The starting design is an antibody Fv modelled against a Complex 1 LYR protein domain-containing protein from Chloropicon, possibly a single domain of it. Nothing was measured at the bench; all structures and effects described here come from prediction.

Target: MASSTQVGHLFRQYMRAAQKFPDVNVREFLKRRGREEFRKHANETDGTKLKKIITEGEKSIAMIERTSLVYGIYAPKHPSVLMK

Starting Fv: VH: EVQLQESGPSLVKPSQTLSLTCSVTGDSVSSDAYSWIRKFPGNKLEYMGYISYRGSTYYHPSLKSRISITRDTSKNQHYLQLSSVTTEDTATYYCANMARFYWGEGTLVTVSA VL: DIVLTQSPATLSVTPGDSVSLSCRASQSIDIFLHWYQQKSHESPRLLIKYAFFKMSGIPSRFSGSGSGTDFTLSINSVETEDFGMYFCQQGFNLPVTFGGGTKLEIK

Co-folded model of the target and the binder:
């Protein structure tokens, strides 16, 4: 069953994934977009809507991790190091 | 500033191996990933593959049986080898750092009998 | 592979005209689309990274927009140095792919 605790965990996971992105412009854009999306759903209690929010969030995390991995292969050894 | 320069023969015969060198200045080949891209007559660009900062490689599936990307960190160079070439491999070959968007000047390789 | 379709293939304009170049992706690539300019006998020059982040030194007349599958490069008041080829490139998934290009030429 989807819950607000799962949404909170998902948001933290999303922010960790975004923080690893090498390009500072993309990193800050993803973080801002993530905050806006999770705030939009902060008070959601409907189980069907919560399940959809979690599914979309998982897709976003997977996308960020895949694209971060692509750029991480191109980028410096420390994925958390900001690129200038 | 980072500079990339391709070098190698401009004419290769069919069935031979195309061998190119990318010389990097202003950055270390062991600190970043480097790619090869080619541009065919008619302006079609094809991504060929990369060698990562750890020395691991990725190759485009259509080239995987014929391509090798290697490096020599002491010379700050990386290399492209493409075996069994045909006239369809005639292209301008670029080395690039795709994460930082640096491109070499490119070198035209003609495959002709 | 993700296919990028650029249109039009050729755009003939007079300096001073404003133009829009289209790049459409075969699946969503979010903002992971980059725009290059390439003039004859030169290497590609990055204009815009990640759909809309203009690179340092690129004139203000250039801008990028879009996300998902539809992307646009806009040039307000084309100048004579702007003529050449324009390519989009996706960095969303391997293999990296490029569009077929738009040739911007003088009318």
């Amino acid at each position: 069953m989807a819950s607000s605790t799962q949404v909170g965990h998902l948001f933290r996971q999303y922010m960790r994934a975004a923080q690893k992105f090498p390009d500072v412009n993309v990193r800050e854009f993803l973080k801002r977009r993530g905050r806006e999306e999770f705030r939009k759903h902060a008070n959601e209690t409907d189980g069907t809507k919560l399940k959809k929010i979690i599914t979309e969030g998982e897709k976003s995390i997977a996308m960020i991790e895949r694209t971060s991995l692509v750029y991480g292969i191109y980028a410096p050894k420390h994925p958390s190091v900001l690129m200038k | 500033e980072v500079q990339l320069q391709e070098s190698g023969p401009s004419l290769v015969k069919p069935s031979q191996t195309l061998s190119l060198t990318c010389s990097v200045t202003g950055d270390s080949v062991s600190s970043d990933a480097y790619s090869w891209i080619r541009k065919f007559p008619g302006n079609k660009l094809e991504y060929m593959g990369y060698i990562s900062y750890r020395g691991s490689t990725y190759y485009h599936p259509s080239l995987k049986s014929r391509i090798s990307i290697t490096r020599d960190t002491s010379k700050n160079q990386h290399y492209l080898q493409l075996s069994s070439v045909t006239t369809e491999d005639t292209a301008t070959y670029y080395c690039a750092n795709m994460a930082r968007f640096y491109w070499g000047e490119g070198t035209l390789v003609t495959v002709s009998a | 592979d993700i296919v990028l379709t650029q249109s039009p293939a050729t755009l003939s304009v007079t300096p001073g005209d404003s133009v829009s170049l289209s790049c459409r992706a075969s699946q969503s690539i979010d903002i992971f689309l980059h725009w290059y300019q390439q003039k004859s006998h030169e290497s590609p020059r990055l204009l815009i990274k990640y759909a809309f982040f203009k690179m340092s030194g690129i004139p203000s007349r250039f801008s990028g927009s879009g996300s998902g599958t539809d992307f646009t490069l806009s040039i307000n008041s084309v100048e004579t140095e702007d003529f050449g080829m324009y390519f989009c490139q996706q960095g969303f998934n391997l293999p990296v792919t490029f569009g077929g290009g738009t040739k911007l030429e003088i009318k």

Numbering is sequential along each chain. Antibody residues are marked VH or VL, and unmarked residues belong to the target.

VL makes most of the contacts. Its aromatic residues cover Phe21 and a helical surface that includes Asn25, Val26, Phe29, Met63 and Thr67. VL Asp30 and VL Lys49 form salt bridges with Arg33 and Asp23, while VL His34 and VL Asn93 hydrogen-bond to Tyr71 and Arg66. VH gathers around Tyr74. Each mutant is compared with its parent, the best design up to that point, and is carried forward only if it improves on it.

VL F53H, in CDR-L2, is predicted to be deleterious. VL Phe53 rests against Asn25, whereas the histidine mutant cannot be placed reliably on the target. The smaller, more polar ring may cover this helix less well.

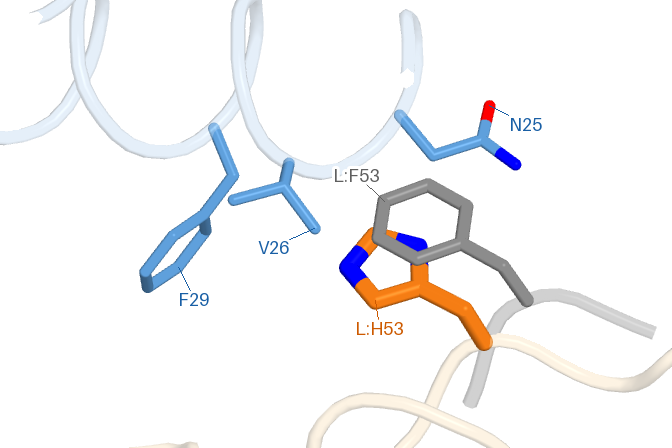
VL F53H beside Asn25, Val26 and Phe29, with the old side chain gray, the new one orange and target residues blue. These views use one predicted model apiece and draw its polar contacts as dashes; the description keeps to bonds found in a majority of the models.

VH Y50V, in CDR-H2, is favored by the calculation and becomes the parent. The tyrosine lies against Ile73 and Tyr74, which valine only grazes. New contacts appear elsewhere: VH Ser31 makes a backbone hydrogen bond with Lys77, VH Asp32 meets Pro76, and VL Phe32 reaches Val26. Removing the bulky ring may let VH settle against the loop beyond Tyr74.

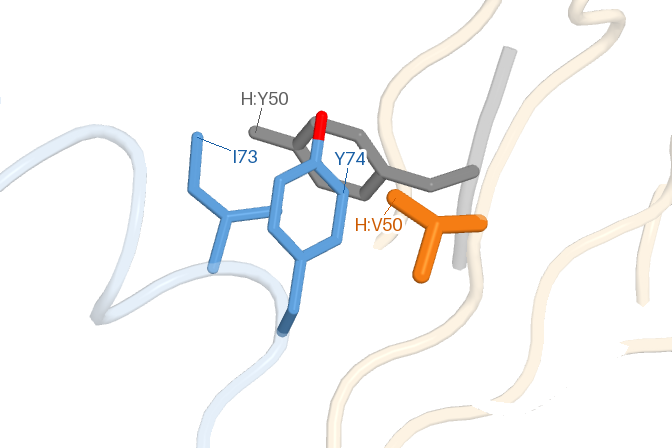
VH Y50V with Ile73 and Tyr74.

The double mutant VH S52N/M98N ranks lower than the parent. In CDR-H2, VH Asn52 brushes Gly72 and Ile73, adding little to the serine's marginal contact with Ile73. In CDR-H3, VH Asn98 keeps the methionine's contact with Tyr74. VH Ala99 leaves Tyr71 and Tyr74 for Pro76, which VH Tyr53 also reaches. This mutant alone cannot show which replacement is responsible.

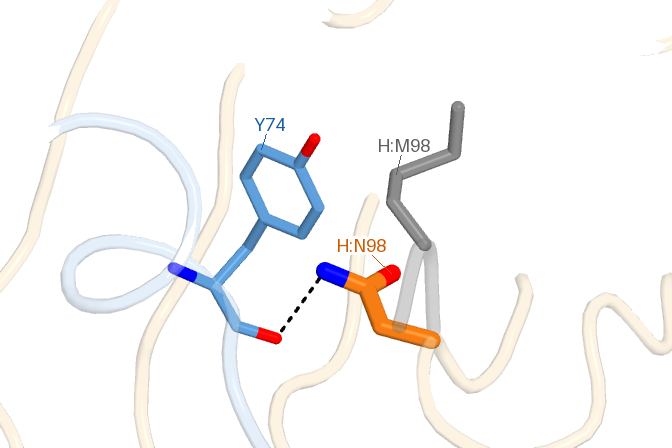
VH M98N with Tyr74.

VH S52Y/VL D30R gives a large predicted loss. The new tyrosine lies on Gly72 and hydrogen-bonds to the Leu69 backbone, but the Fv shifts, giving up VH contacts with Tyr74, Pro76 and Lys77 while VL gains contacts with Tyr71. In CDR-L1, arginine removes the salt bridge to Arg33 and brings a like charge to that site. Either the added bulk or the charge reversal could be costly.

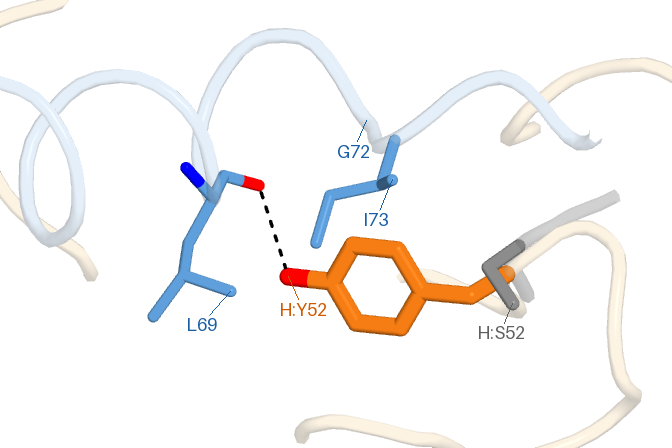
VH S52Y with Leu69, Gly72 and Ile73, the old binder superimposed on the new pose.

VH A99D/VL F53V is strongly disfavored, and no dependable pose emerges. In the parent, VH Ala99 sits against Tyr71 and Tyr74, where a carboxylate would probably lose hydration without finding a partner. Valine also removes the ring that covers Asn25. The two effects are not separated.

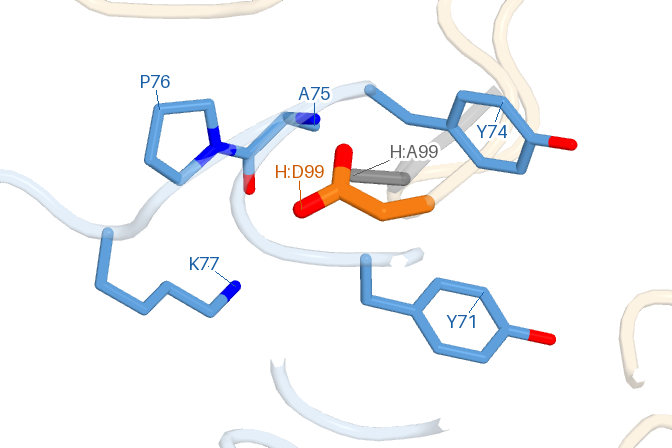
VH A99D with Tyr71, Tyr74, Ala75, Pro76 and Lys77.

VH S31H, in CDR-H1, is predicted to be neutral, so serine stays. Both residues make the same hydrogen bond with Lys77. Because it runs from backbone to backbone, the side chain plausibly matters little.

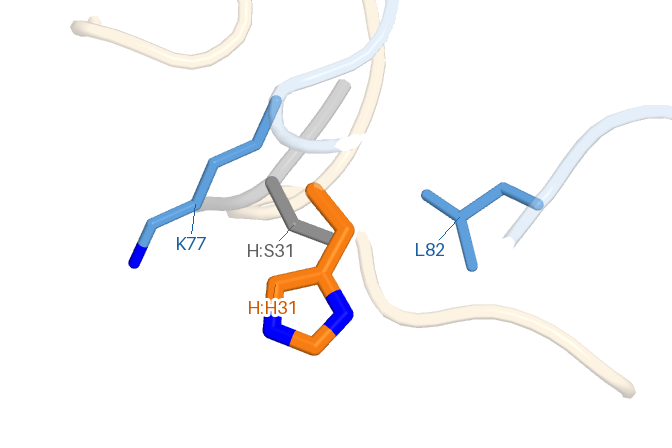
VH S31H with Lys77 and Leu82.

VL I31N/N93R scores far below the parent and leaves the binding mode uncertain. VL Ile31, in CDR-L1, offers Phe29 a nonpolar surface that asparagine would match poorly. VL Asn93, in CDR-L3, hydrogen-bonds to Arg66, which could repel an arginine. Either replacement might account for the result.

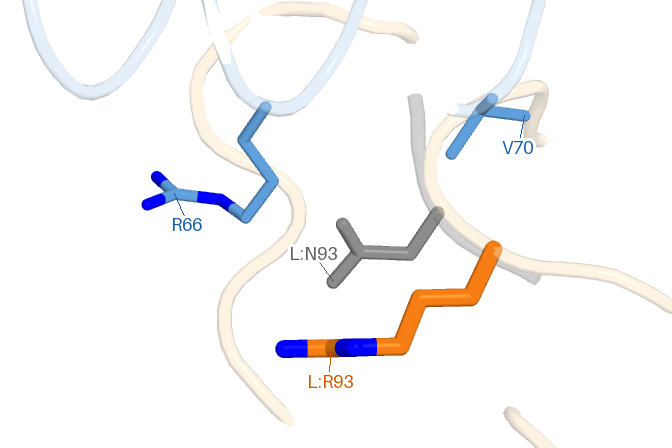
VL N93R with Arg66 and Val70.

For VL F32K, in CDR-L1, the prediction is strongly deleterious, again without a reliable placement. The parent's phenylalanine bridges Phe21, Val26 and Thr67. Lysine likely fails to fill this largely nonpolar site and would bring a charge into it.

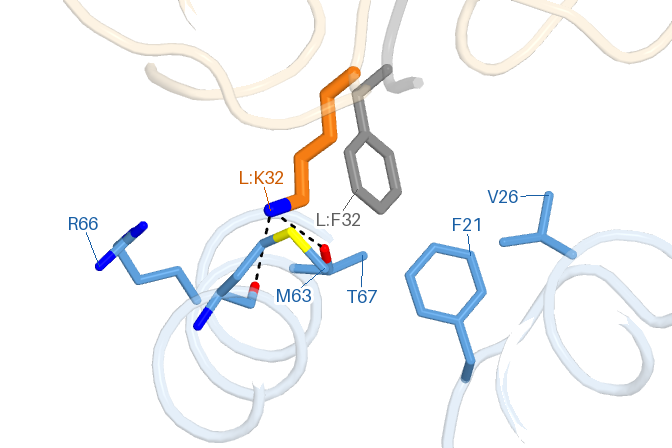
VL F32K with Phe21, Val26, Met63, Arg66 and Thr67.

VH Y53S, in CDR-H2, ranks much lower. The tyrosine lies along Lys77, whereas serine makes only glancing contact with Ile73 and Ala75, and VL Leu94 loses Ile73. A broad ring seems better suited than a short polar group to cover the lysine's aliphatic stem.

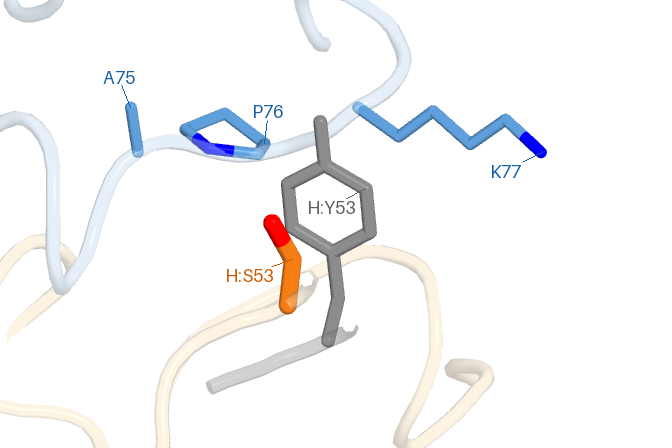
VH Y53S with Ala75, Pro76 and Lys77.

A large predicted loss follows VH V50L/VL F32Q. Leucine skims Val70 and Gly72 instead of Ile73 and Tyr74, and VH Met98 loses Tyr74. Glutamine hydrogen-bonds to Thr67 but abandons Phe21 and Val26, which VL Tyr50 and VL Phe53 pick up. Together with the lysine mutant, this suggests that VL position 32 needs a hydrophobic ring, although the leucine may share the blame.

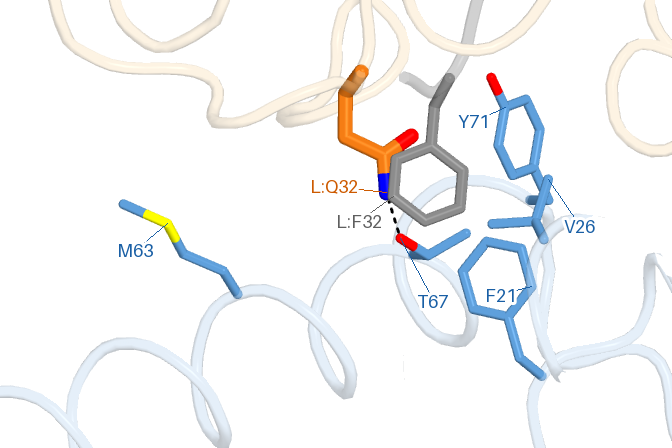
VL F32Q with Phe21, Val26, Met63, Thr67 and Tyr71.

On its own, VH M98N is predicted to be beneficial and is carried forward. Asparagine retains the contact with Tyr74. VH Tyr53 and VH Ala99 gain Pro76, and VL Phe32 gains Tyr71, while VH Ala99 releases both target tyrosines and VL Leu94 releases Ile73. The shorter side chain may let CDR-H3 fit closer to the proline. The earlier loss with VH S52N/M98N now points to the replacement at position 52.

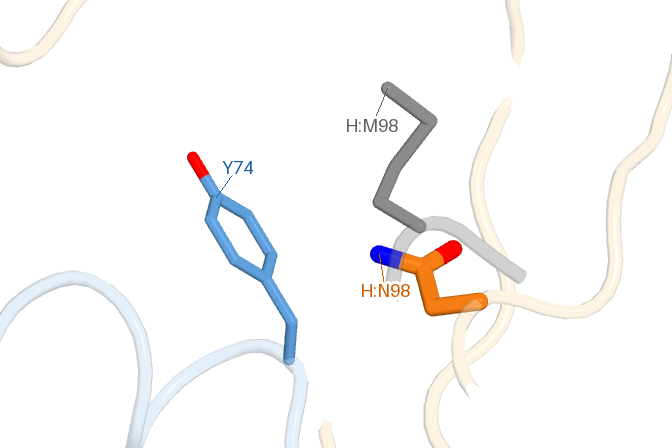
VH M98N as a single replacement, with Tyr74.

VL G91P, in CDR-L3, scores level with the parent and is not retained. The glycine backbone hydrogen-bonds to Tyr71, while proline merely grazes Val70. VL Phe32, VL His34 and VL Tyr50 also lose contacts with Tyr71. The contacts do not explain why so much can go at no apparent cost.

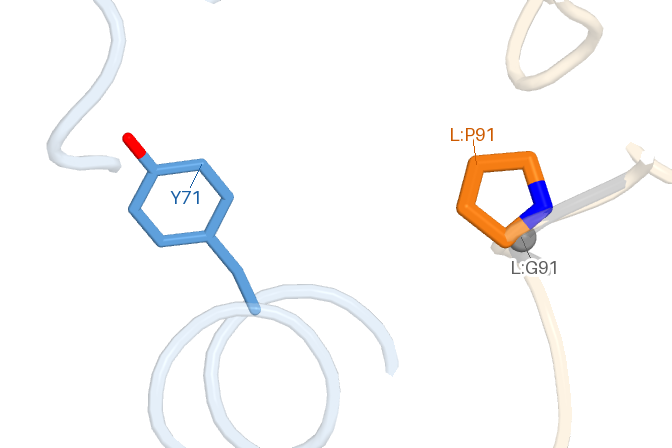
VL G91P with Tyr71.

The calculation strongly disfavors VL V96I, also in CDR-L3. Both side chains touch Tyr74, and the mutant adds contacts from VL Phe92 to Thr67 and from VL Leu94 to Tyr74. The extra methylene may crowd the site, as VL Phe32, VL His34 and VL Tyr50 lose contacts with Tyr71. The neutral proline mutant loses the same ones, however, so they are an incomplete explanation.

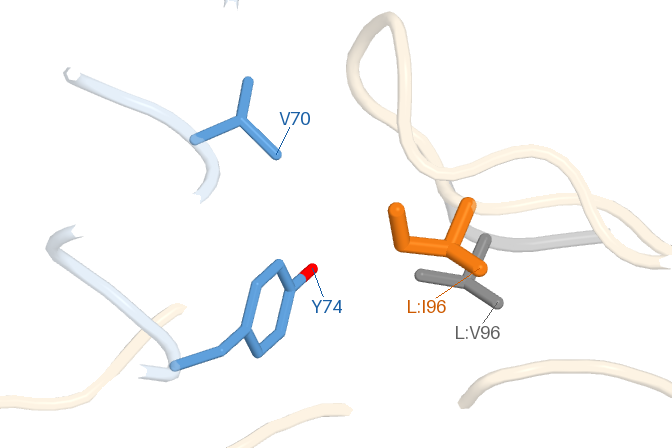
VL V96I with Val70 and Tyr74.

VL S56R/F92Y yields a predicted gain and becomes the parent. In CDR-L2, VL Arg56 is as marginal a neighbor of Lys84 as the serine it replaces. In CDR-L3, VL Tyr92 preserves the packing against Met63 and Arg66 and the backbone hydrogen bond to Arg66, and also reaches Thr67. Tyrosine may suit this partly polar patch, but neither replacement is tested alone.

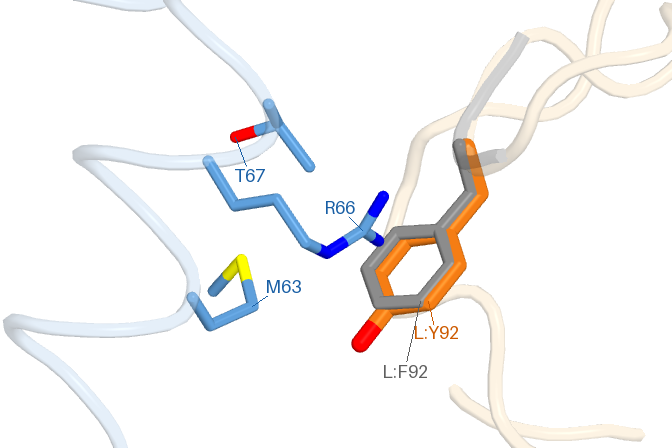
VL F92Y with Met63, Arg66 and Thr67.

The single replacement VH S52N ranks far lower than this parent. Like serine, asparagine scarcely reaches Ile73. VL Leu94 gains Tyr74, but VL Phe32 and VL His34 lose Tyr71. The local contacts reveal little, yet every mutant that enlarges VH Ser52 is disfavored, suggesting that extra bulk here disturbs how the Fv sits.

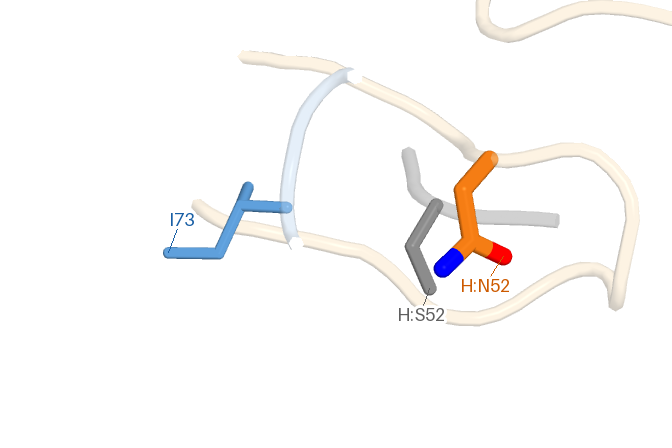
VH S52N with Ile73.

The best design overall carries VH Y50V/M98N and VL S56R/F92Y. It ranks far above the starting Fv, and its interface is predicted with confidence.

Final Fv: VH: EVQLQESGPSLVKPSQTLSLTCSVTGDSVSSDAYSWIRKFPGNKLEYMGVISYRGSTYYHPSLKSRISITRDTSKNQHYLQLSSVTTEDTATYYCANNARFYWGEGTLVTVSA VL: DIVLTQSPATLSVTPGDSVSLSCRASQSIDIFLHWYQQKSHESPRLLIKYAFFKMRGIPSRFSGSGSGTDFTLSINSVETEDFGMYFCQQGYNLPVTFGGGTKLEIK

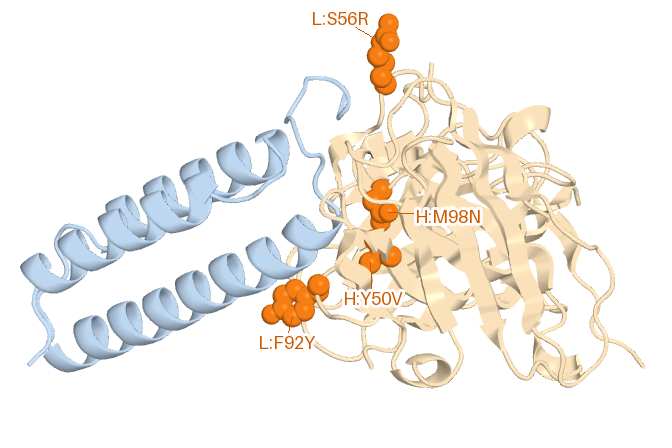
The whole final complex, with the target pale blue, the binder pale orange and side chains that differ from the start as orange spheres.

Against this target, the predictions favor an aromatic and hydrophobic VL surface. Phenylalanine at VL 32 covers Phe21, Met63, Thr67 and Tyr71, phenylalanine at VL 53 covers Asn25 and Phe29, and tyrosine at VL 92 lies across Met63, Arg66 and Thr67. VL Ile31 and VL Tyr50 extend this surface. Complementary polar groups accompany it, with VL Asp30 facing Arg33, VL Lys49 facing Asp23, VL His34 at Tyr71 and VL Asn93 at Arg66, although none is tested in isolation.

Around Ile73 and Tyr74, the calculation prefers compact side chains: valine at VH 50, serine at VH 52, asparagine at VH 98 and valine at VL 96. The following loop is held by a ring at VH 53 against Pro76 and Lys77, by VH Ala99 against Pro76, and by the backbone of VH 31, which tolerates histidine as well as serine.

The predictions argue against removing the rings at VL 32, VL 53 or VH 53, and against enlarging VH 52 or VL 96. Double mutants also caution against placing arginine opposite Arg33 or Arg66, or an acid at VH 99. A new hydrogen bond does not appear to compensate when hydrophobic packing is lost.